A tyrosine on a helix of the target, a bacterial GntR C-terminal domain-containing protein, was the landmark of this site, with a cluster of binder side chains resting against it. The 82-residue minibinder covered the mostly helical surface around it with two helices and a C-terminal loop. All structures and binding effects described here were computed, and none was measured at the bench.

Target sequence: MAENKIIVNAPISVGELMDKISILKIKKKNITDEKKLLFINEELQLLSSTLNAVVQDNKINEFLDKLIEVNSKLWKIEDDIRLCERNKKFNQHFIDLAREVYITNDKRTDIKLAINNHFGSTLVEVKSYIKY

Starting binder, the first lead: SAEEDNEGLKELIRTLGRFAKKLFSDPADGASVSDTDDSFTFSDDDADVDLDFNEDFDVESGSQYFKLVMALMKKLFIDFGR

Structure prediction before any mutation:
């Protein structure tokens, strides 16, 4: 007996798709709640099937590993920042962590751009960047 | 040194303020951002941040910066789910 679920298919770039997949893989590795894991695995299967349907290239695994590396760093930065708050310790270490957020996110953005350039997947986000 | 740490913190605050202003500039986001020479405020459904740059850095100020950093990380990631 299946639930009635409405799923919307929207265009996204390959870089954005691979970024979403990398985050789901990190969640799967780190989250232990069985109910949350069921939702994570369902979405990961759907997005992985979508990726495999549109690209078949040895570079996929290389790019995915780079995204996993940078997003894993952002995941750990969040852990460490939360520890600074728990301990009420806002010293140079906290400042360095806060800097690493946008530095690491810039690297993430560069990887997504490189993916899009490699696969010819160019979709400009209207609300942040529009060119004529 | 403590002087260098204080100047590094001020530079970080200004950088975060510019970044937050850019990320939350769309009124549809529902966030309120104010950035003046002496202060920075940020408010959305989940967080209220109020920073006075003329005050000495202390534990309460640190907690305000923590809230700002968490709001920025949330905006950058659609869903870490934490």
């Amino acid at each position: 007996m299946a639930e009635n679920k409405i799923i919307v298919n929207a265009p996204i770039s390959v870089g954005e798709l691979m970024d979403k997949i990398s985050i789901l893989k990190i969640k799967k590795k780190n989250i232990t709640d069985e109910k949350k894991l069921l939702f994570i695995n369902e979405e990961l299967q759907l997005l992985s099937s979508t990726l495999n349907a549109v690209v078949q290239d040895n570079k996929i695994n290389e790019f995915l590993d780079k995204l996993i590396e940078v997003n894993s760093k952002l995941w750990k930065i969040e852990d460490d920042i939360r520890l600074c708050e728990r301990n009420k310790k806002f010293n140079q270490h906290f400042i360095d962590l806060a800097r690493e957020v946008y530095i690491t996110n810039d690297k993430r953005t560069d990887i997504k751009l490189a993916i899009n350039n490699h696969f010819g997947s160019t979709l400009v986000e209207v609300k942040s960047y529009i060119k004529y | 040194s403590a002087e260098e740490d204080n100047e590094g913190l001020k530079e970080l605050i200004r950088t975060l303020g510019r970044f937050a202003k850019k990320l939350f500039s769309d009124p549809a986001d529902g966030a309120s951002v104010s950035d003046t020479d002496d202060s920075f405020t940020f408010s959305d459904d989940d967080a209220d941040v109020d920073l006075d740059f003329n005050e000495d850095f202390d534990v309460e100020s640190g907690s305000q910066y923590f809230k700002l950093v968490m709001a920025l990380m949330k905006k950058l990631f659609i869903d870490f789910g934490r």

## Mutant 1: Val59Glu

With Val59Glu, binding was expected to stay level with the current lead, which was kept. Both side chains, on binder helix 2, lay against target Lys88, and binder Ser63 gained a hydrogen bond to that lysine. The glutamate offered a complementary charge, but no salt bridge appeared.

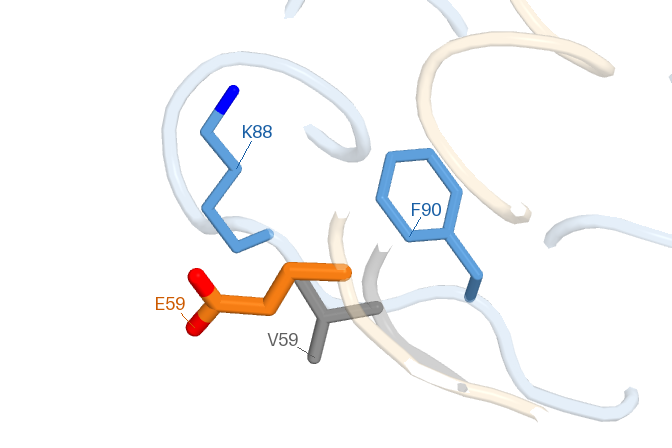
Val59Glu beside target Lys88 and Phe90, with the old side chain gray, the new one orange and target residues blue. Throughout, dashed lines are the polar contacts of just the one model drawn; the description keeps to bonds found in a majority of the models.

## Mutant 2: Leu12Glu and Gly81Trp

Engineering in Leu12Glu and Gly81Trp gave the target a looser predicted partner, and both were dropped. Leu12 on binder helix 1 had nestled against target Ile95, Ala98 and Arg99, while Gly81 in the binder's terminal loop had grazed target Lys27. The mutant could not be placed reliably on the target. A carboxylate on a largely nonpolar patch is a plausible culprit, but so is a bulky ring replacing a flexible glycine.

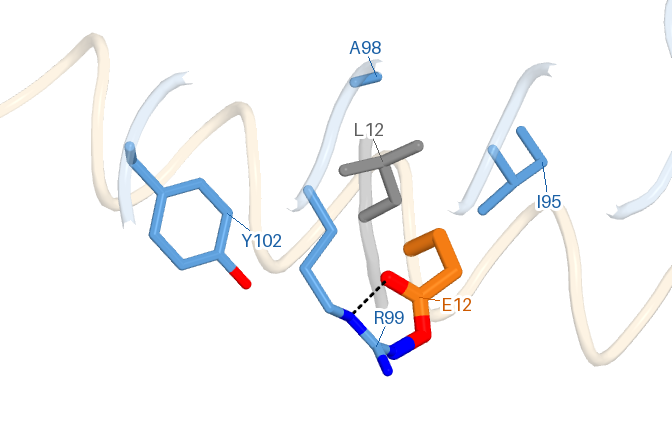
Leu12Glu with target Ile95, Ala98, Arg99 and Tyr102.

## Mutant 3: Leu12Trp

Following Leu12Trp, the complex showed essentially unchanged modelled binding, so leucine stayed. Tryptophan met the same target residues, Ile95, Ala98 and Arg99. The patch apparently had room for a larger hydrophobic group without rewarding it.

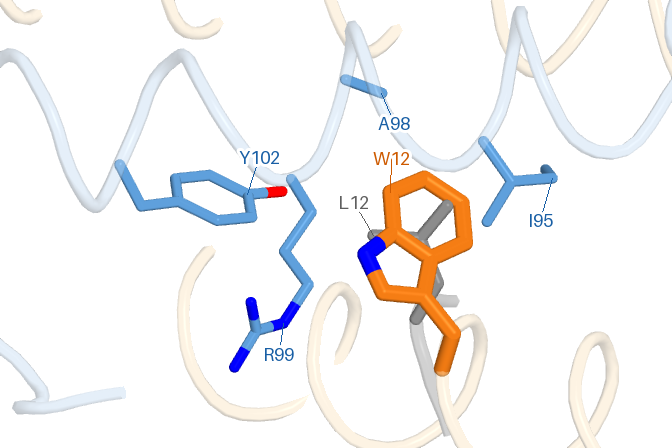
Leu12Trp with target Ile95, Ala98, Arg99 and Tyr102.

## Mutant 4: Phe77Trp

Once Phe77Trp was introduced, binding was expected to match the current lead, which stood. In the binder's terminal loop, phenylalanine had leaned on target Leu74, whereas tryptophan only brushed target Ile23 and Arg108. Giving up that packing so cheaply suggested that the ring contributed little.

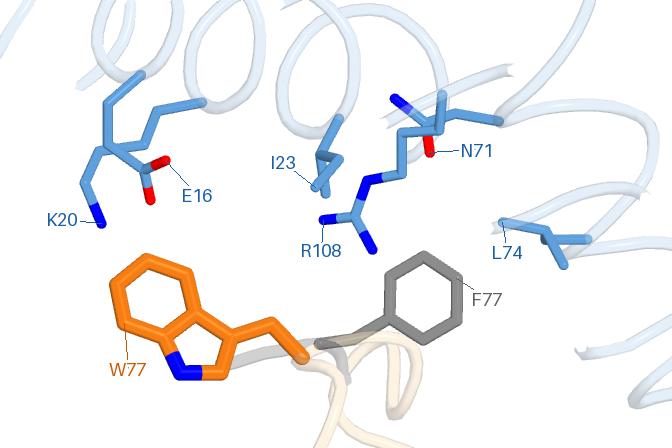
Phe77Trp among target residues including Ile23, Asn71, Leu74 and Arg108.

## Mutant 5: Asp29Pro and Arg82Lys

Given Asp29Pro and Arg82Lys, the target was predicted to find the binder much the same partner, and neither was retained. Binder loop position 29 made no lasting target contact in either form. At the binder's C-terminus, lysine preserved arginine's hydrogen bond to the target Trp75 backbone, its packing against Trp75 and Glu78, and its salt bridge to target Asp79. One long cation seemed able to stand in for the other.

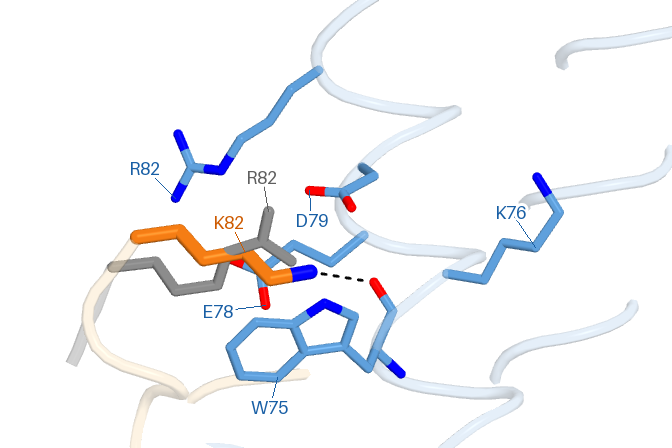
Binder Arg82Lys with target Trp75, Glu78, Asp79 and Arg82.

## Mutant 6: Tyr65Thr

Following Tyr65Thr, the complex showed greatly improved predicted binding, and this mutant became the current lead. Both residues, on binder helix 2, sat against target Phe94. Elsewhere, binder Glu11 gained a salt bridge to target Arg99 and binder Ser63 a hydrogen bond to target Lys88, while binder Met73 came away from target Glu78. My reading is that tyrosine was too bulky here, and that threonine let the helix settle more comfortably.

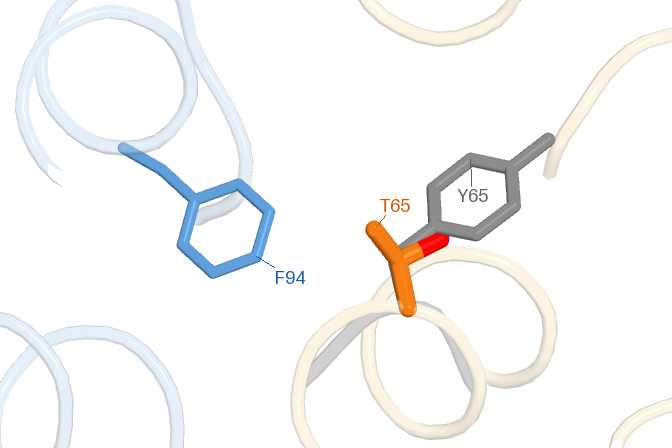
Tyr65Thr beside target Phe94.

## Mutant 7: Gly62Met

With Gly62Met, binding was expected to fall far below that of the current lead, so glycine stayed. On binder helix 2, it had lightly touched target Phe90 and Phe94; methionine found no stable contact, and the binder shifted. Binder Asp5 lost target Asn91 and Gln92, and binder Leu9 lost Phe94, although binder Phe77 picked up target Leu74. Close approach to these aromatic rings probably left no space for a long side chain.

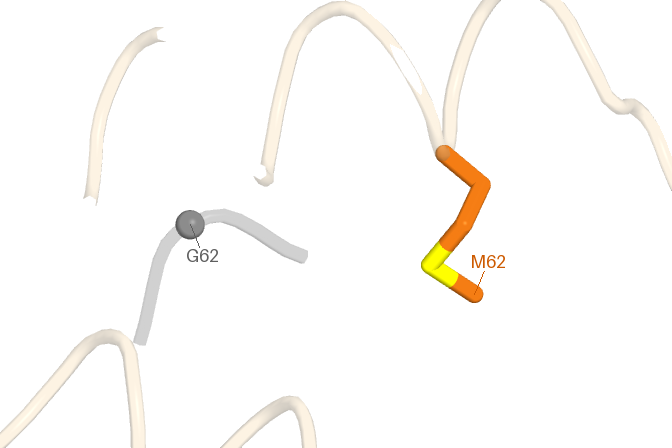
Gly62Met, with the old binder superimposed on the new pose.

## Mutant 8: Met73Phe and Asp79Ile

Building in Met73Phe and Asp79Ile made the binder a looser partner in the prediction, and the pair was set aside. On helix 2, phenylalanine kept methionine's contact with target Val101 and added target Glu78. In the loop, aspartate had skimmed target Ile23 and Lys27, and isoleucine skimmed only Lys27.

The larger losses lay elsewhere: binder Glu11's salt bridge to target Arg99, binder Phe77's backbone hydrogen bond to target Arg108, and binder Ile78's packing against target Asn105. Either the rigid ring or the branched loop residue could have disturbed the neighbouring backbone.

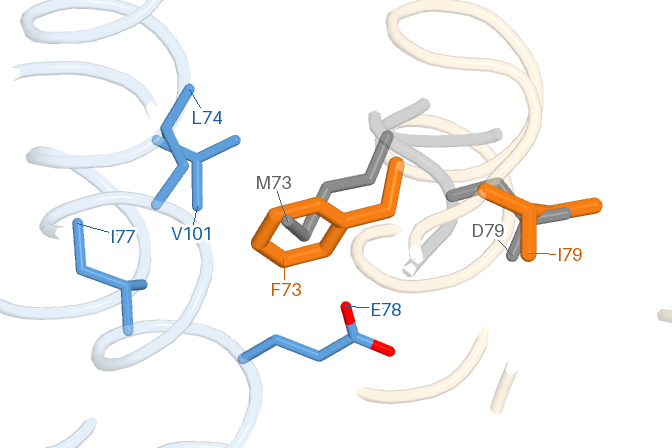
Met73Phe and Asp79Ile with target Leu74, Ile77, Glu78 and Val101.

## Mutant 9: Phe77Trp with Thr65

Following Phe77Trp, now on the Thr65 background, computed binding was again about unchanged, and the current lead remained. Here phenylalanine had held target Arg108 through a backbone hydrogen bond, while tryptophan made only glancing contact with target Ile23 and Arg108. The larger ring still seemed to find no pocket.

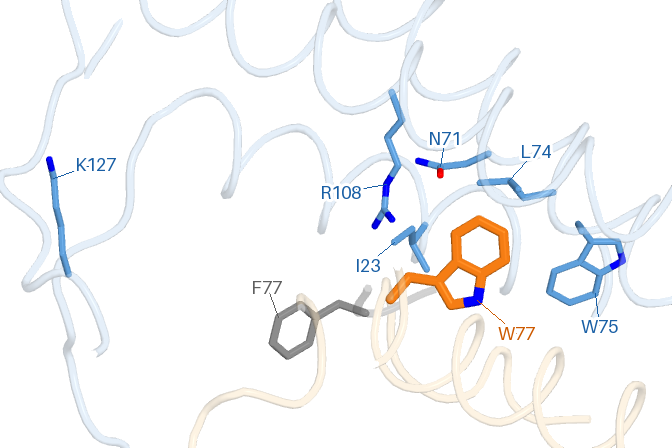
Phe77Trp with target Ile23, Leu74, Trp75 and Arg108 among its surroundings.

## Mutant 10: Asp5Leu and Phe77Gly

Once Asp5Leu and Phe77Gly were made, binding was expected to increase, and both joined Thr65 in the current lead. On helix 1, leucine still lay against target Asn91 but gave up aspartate's hydrogen bond to the target Gln92 backbone. Glycine kept the backbone hydrogen bond to target Arg108, which needs no side chain. Binder Glu11 lost its salt bridge to target Arg99. These contacts did not explain the gain, and neither mutation could be credited alone.

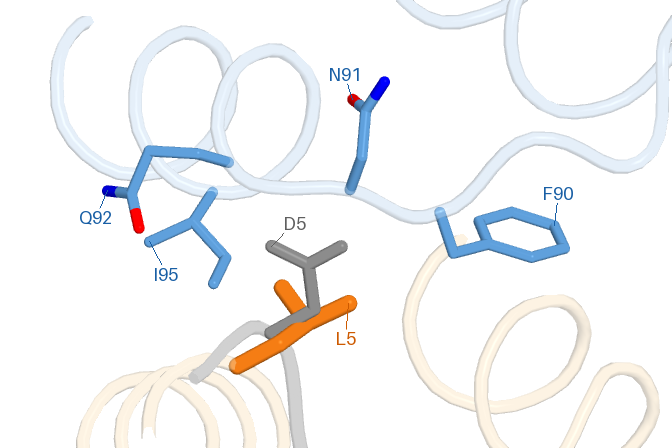
Asp5Leu with target Phe90, Asn91, Gln92 and Ile95.

## Mutant 11: Leu5Trp and Val59Met

With Leu5Trp and Val59Met engineered in, the target was predicted to hold the binder more loosely, so neither went forward. Tryptophan kept the contact with target Asn91 and added packing against target Phe90 and a hydrogen bond to its backbone. Methionine kept target Lys88 and also reached Phe90, while binder Met70 gained target Glu78. Two enlarged side chains may have crowded the same target loop, though the added contacts alone did not account for the decline.

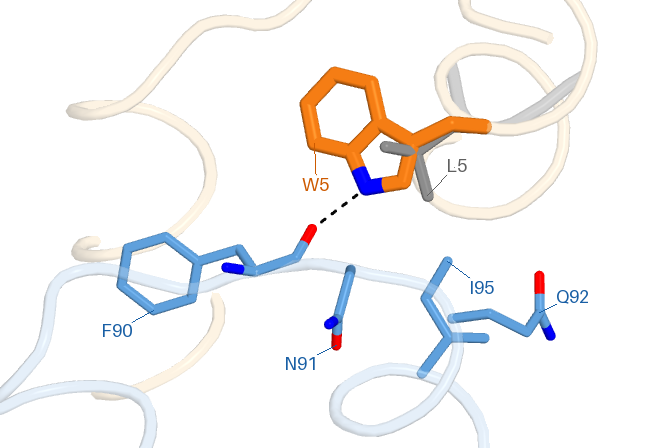
Leu5Trp with target Phe90, Asn91, Gln92 and Ile95.

## Mutant 12: Phe66Tyr

After Phe66Tyr, the complex showed much the same modelled binding, and phenylalanine was kept. Either ring, projecting from binder helix 2, lodged among target Ile81, Arg82, Glu85 and Phe94, and the hydroxyl added no hydrogen bond to the target. Around target Glu78, binder Met70 gained packing, binder Arg82 lost it, and binder Asp79 brought a like charge close. The shared aromatic ring was probably what mattered.

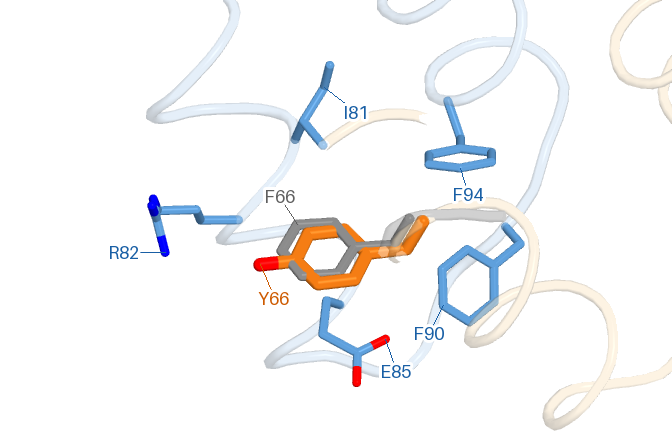
Phe66Tyr with target Ile81, Arg82, Glu85, Phe90 and Phe94.

## Mutant 13: Lys22Gln and Arg82Asn

With Lys22Gln and Arg82Asn, binding was expected to stay level, leaving the current lead in place. Position 22 on binder helix 1 had no persistent target contact either way. Asparagine at the C-terminus surrendered the salt bridges to target Glu78 and Asp79 and the hydrogen bond to the Trp75 backbone. It still rested on target Trp75 and Glu78, however, and hydrogen-bonded to target Asp79 and, through its backbone, target Arg82. Those bonds, relief of repulsion between the two arginines, and new packing of binder Val69 on target Ile81 may have compensated.

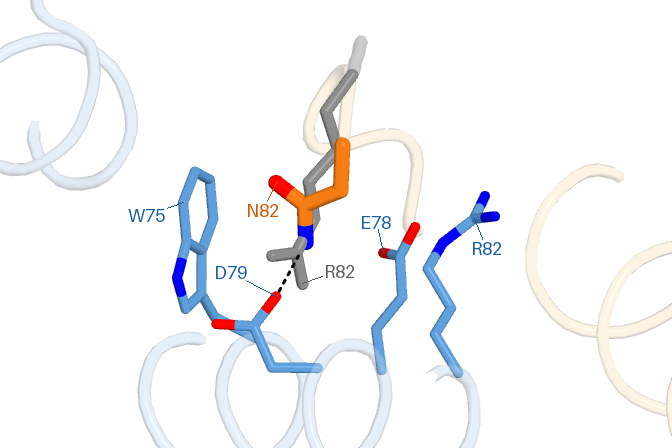
Binder Arg82Asn with target Trp75, Glu78, Asp79 and Arg82.

## Mutant 14: Thr65Tyr

Engineering the reversion Thr65Tyr gave the target a far looser predicted partner, so threonine stayed. Tyrosine still met target Phe94, but the hydrogen bonds from binder Ser63 to target Lys88 and from the binder Gly77 backbone to target Arg108 disappeared. This mirrored mutant 6 on a different background, strengthening the inference that bulk here unsettled the helix.

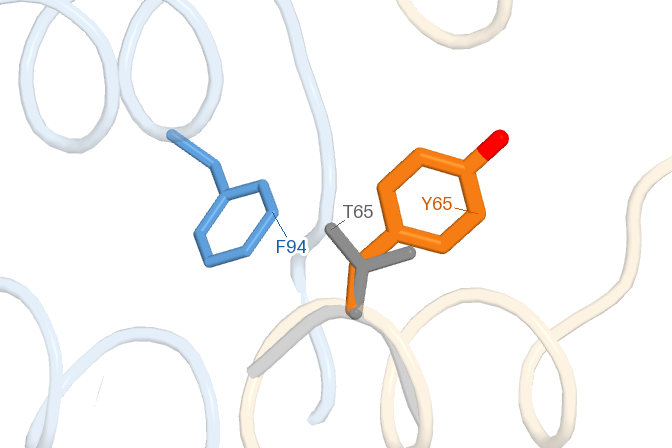
Thr65Tyr beside target Phe94.

## Mutant 15: Phe19Ile

Following Phe19Ile, computed binding held about steady, and the mutation was not adopted. Isoleucine on binder helix 1 pressed against target Tyr102, the landmark tyrosine, as phenylalanine had. Binder Val69 and Met70 gained contact with target Ile81 and Glu78, respectively. A nonpolar side chain apparently sufficed, aromatic or not.

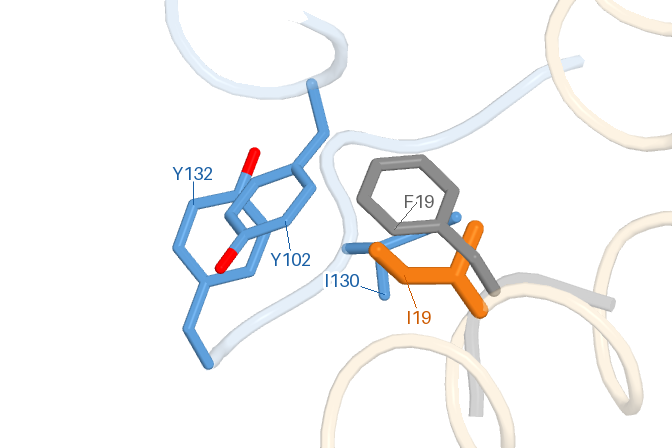
Phe19Ile with target Tyr102, Ile130 and Tyr132.

## Mutant 16: Thr65Gly

Once Thr65Gly was introduced, binding was expected to remain on a par with the current lead, which kept its threonine. Packing against target Phe94 dwindled to a light touch, while binder Leu12 reached that ring and binder Met70 reached target Glu78. Since glycine did about as well, threonine's advantage over tyrosine probably came from being small, more than from any specific interaction.

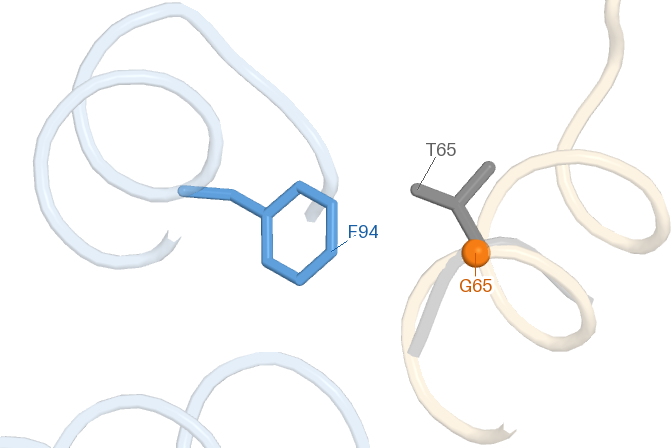
Thr65Gly beside target Phe94.

## What the target wanted

The best design carried Asp5Leu, Tyr65Thr and Phe77Gly. It was predicted to bind far better than the start, with a confidently modelled interface.

Final sequence: SAEELNEGLKELIRTLGRFAKKLFSDPADGASVSDTDDSFTFSDDDADVDLDFNEDFDVESGSQTFKLVMALMKKLGIDFGR

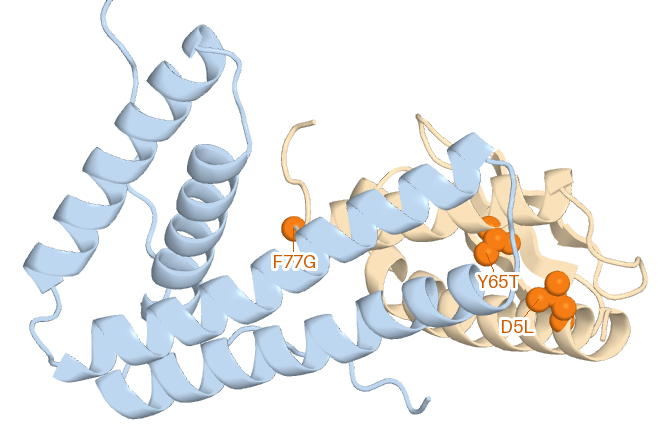
The final complex, with the target pale blue, the binder pale orange and side chains that differ from the start as orange spheres.

The predictions favored a largely nonpolar face on binder helix 1, with Leu9 and Leu12 over target Phe94, Ile95 and Ala98, and Thr15, Leu16 and Phe19 around target Tyr102. Tryptophan at 12 and isoleucine at 19 were tolerated. On helix 2, an aromatic ring at 66 filled the site by target Ile81 and Phe94, binder Ser63 hydrogen-bonded to target Glu85 and Lys88, and binder Met73 covered target Val101. The clearest preference was for small residues facing target Phe94: glycine at 62, and threonine or glycine at 65.

Further along the binder, the backbone at 76 and 77 held target Arg108, and glycine at 77 was favored together with leucine at 5. Binder Ile78 and Phe80, never varied, covered the hydrophobic patch around target Leu74. Binder position 82 accepted a cation or a neutral hydrogen-bonding side chain near target Asp79.

Above all, the predictions argued against bulk at binder positions 62 and 65. They also disfavored Glu12 with Trp81, Phe73 with Ile79, and Trp5 with Met59, although the blame within each pair remained unresolved.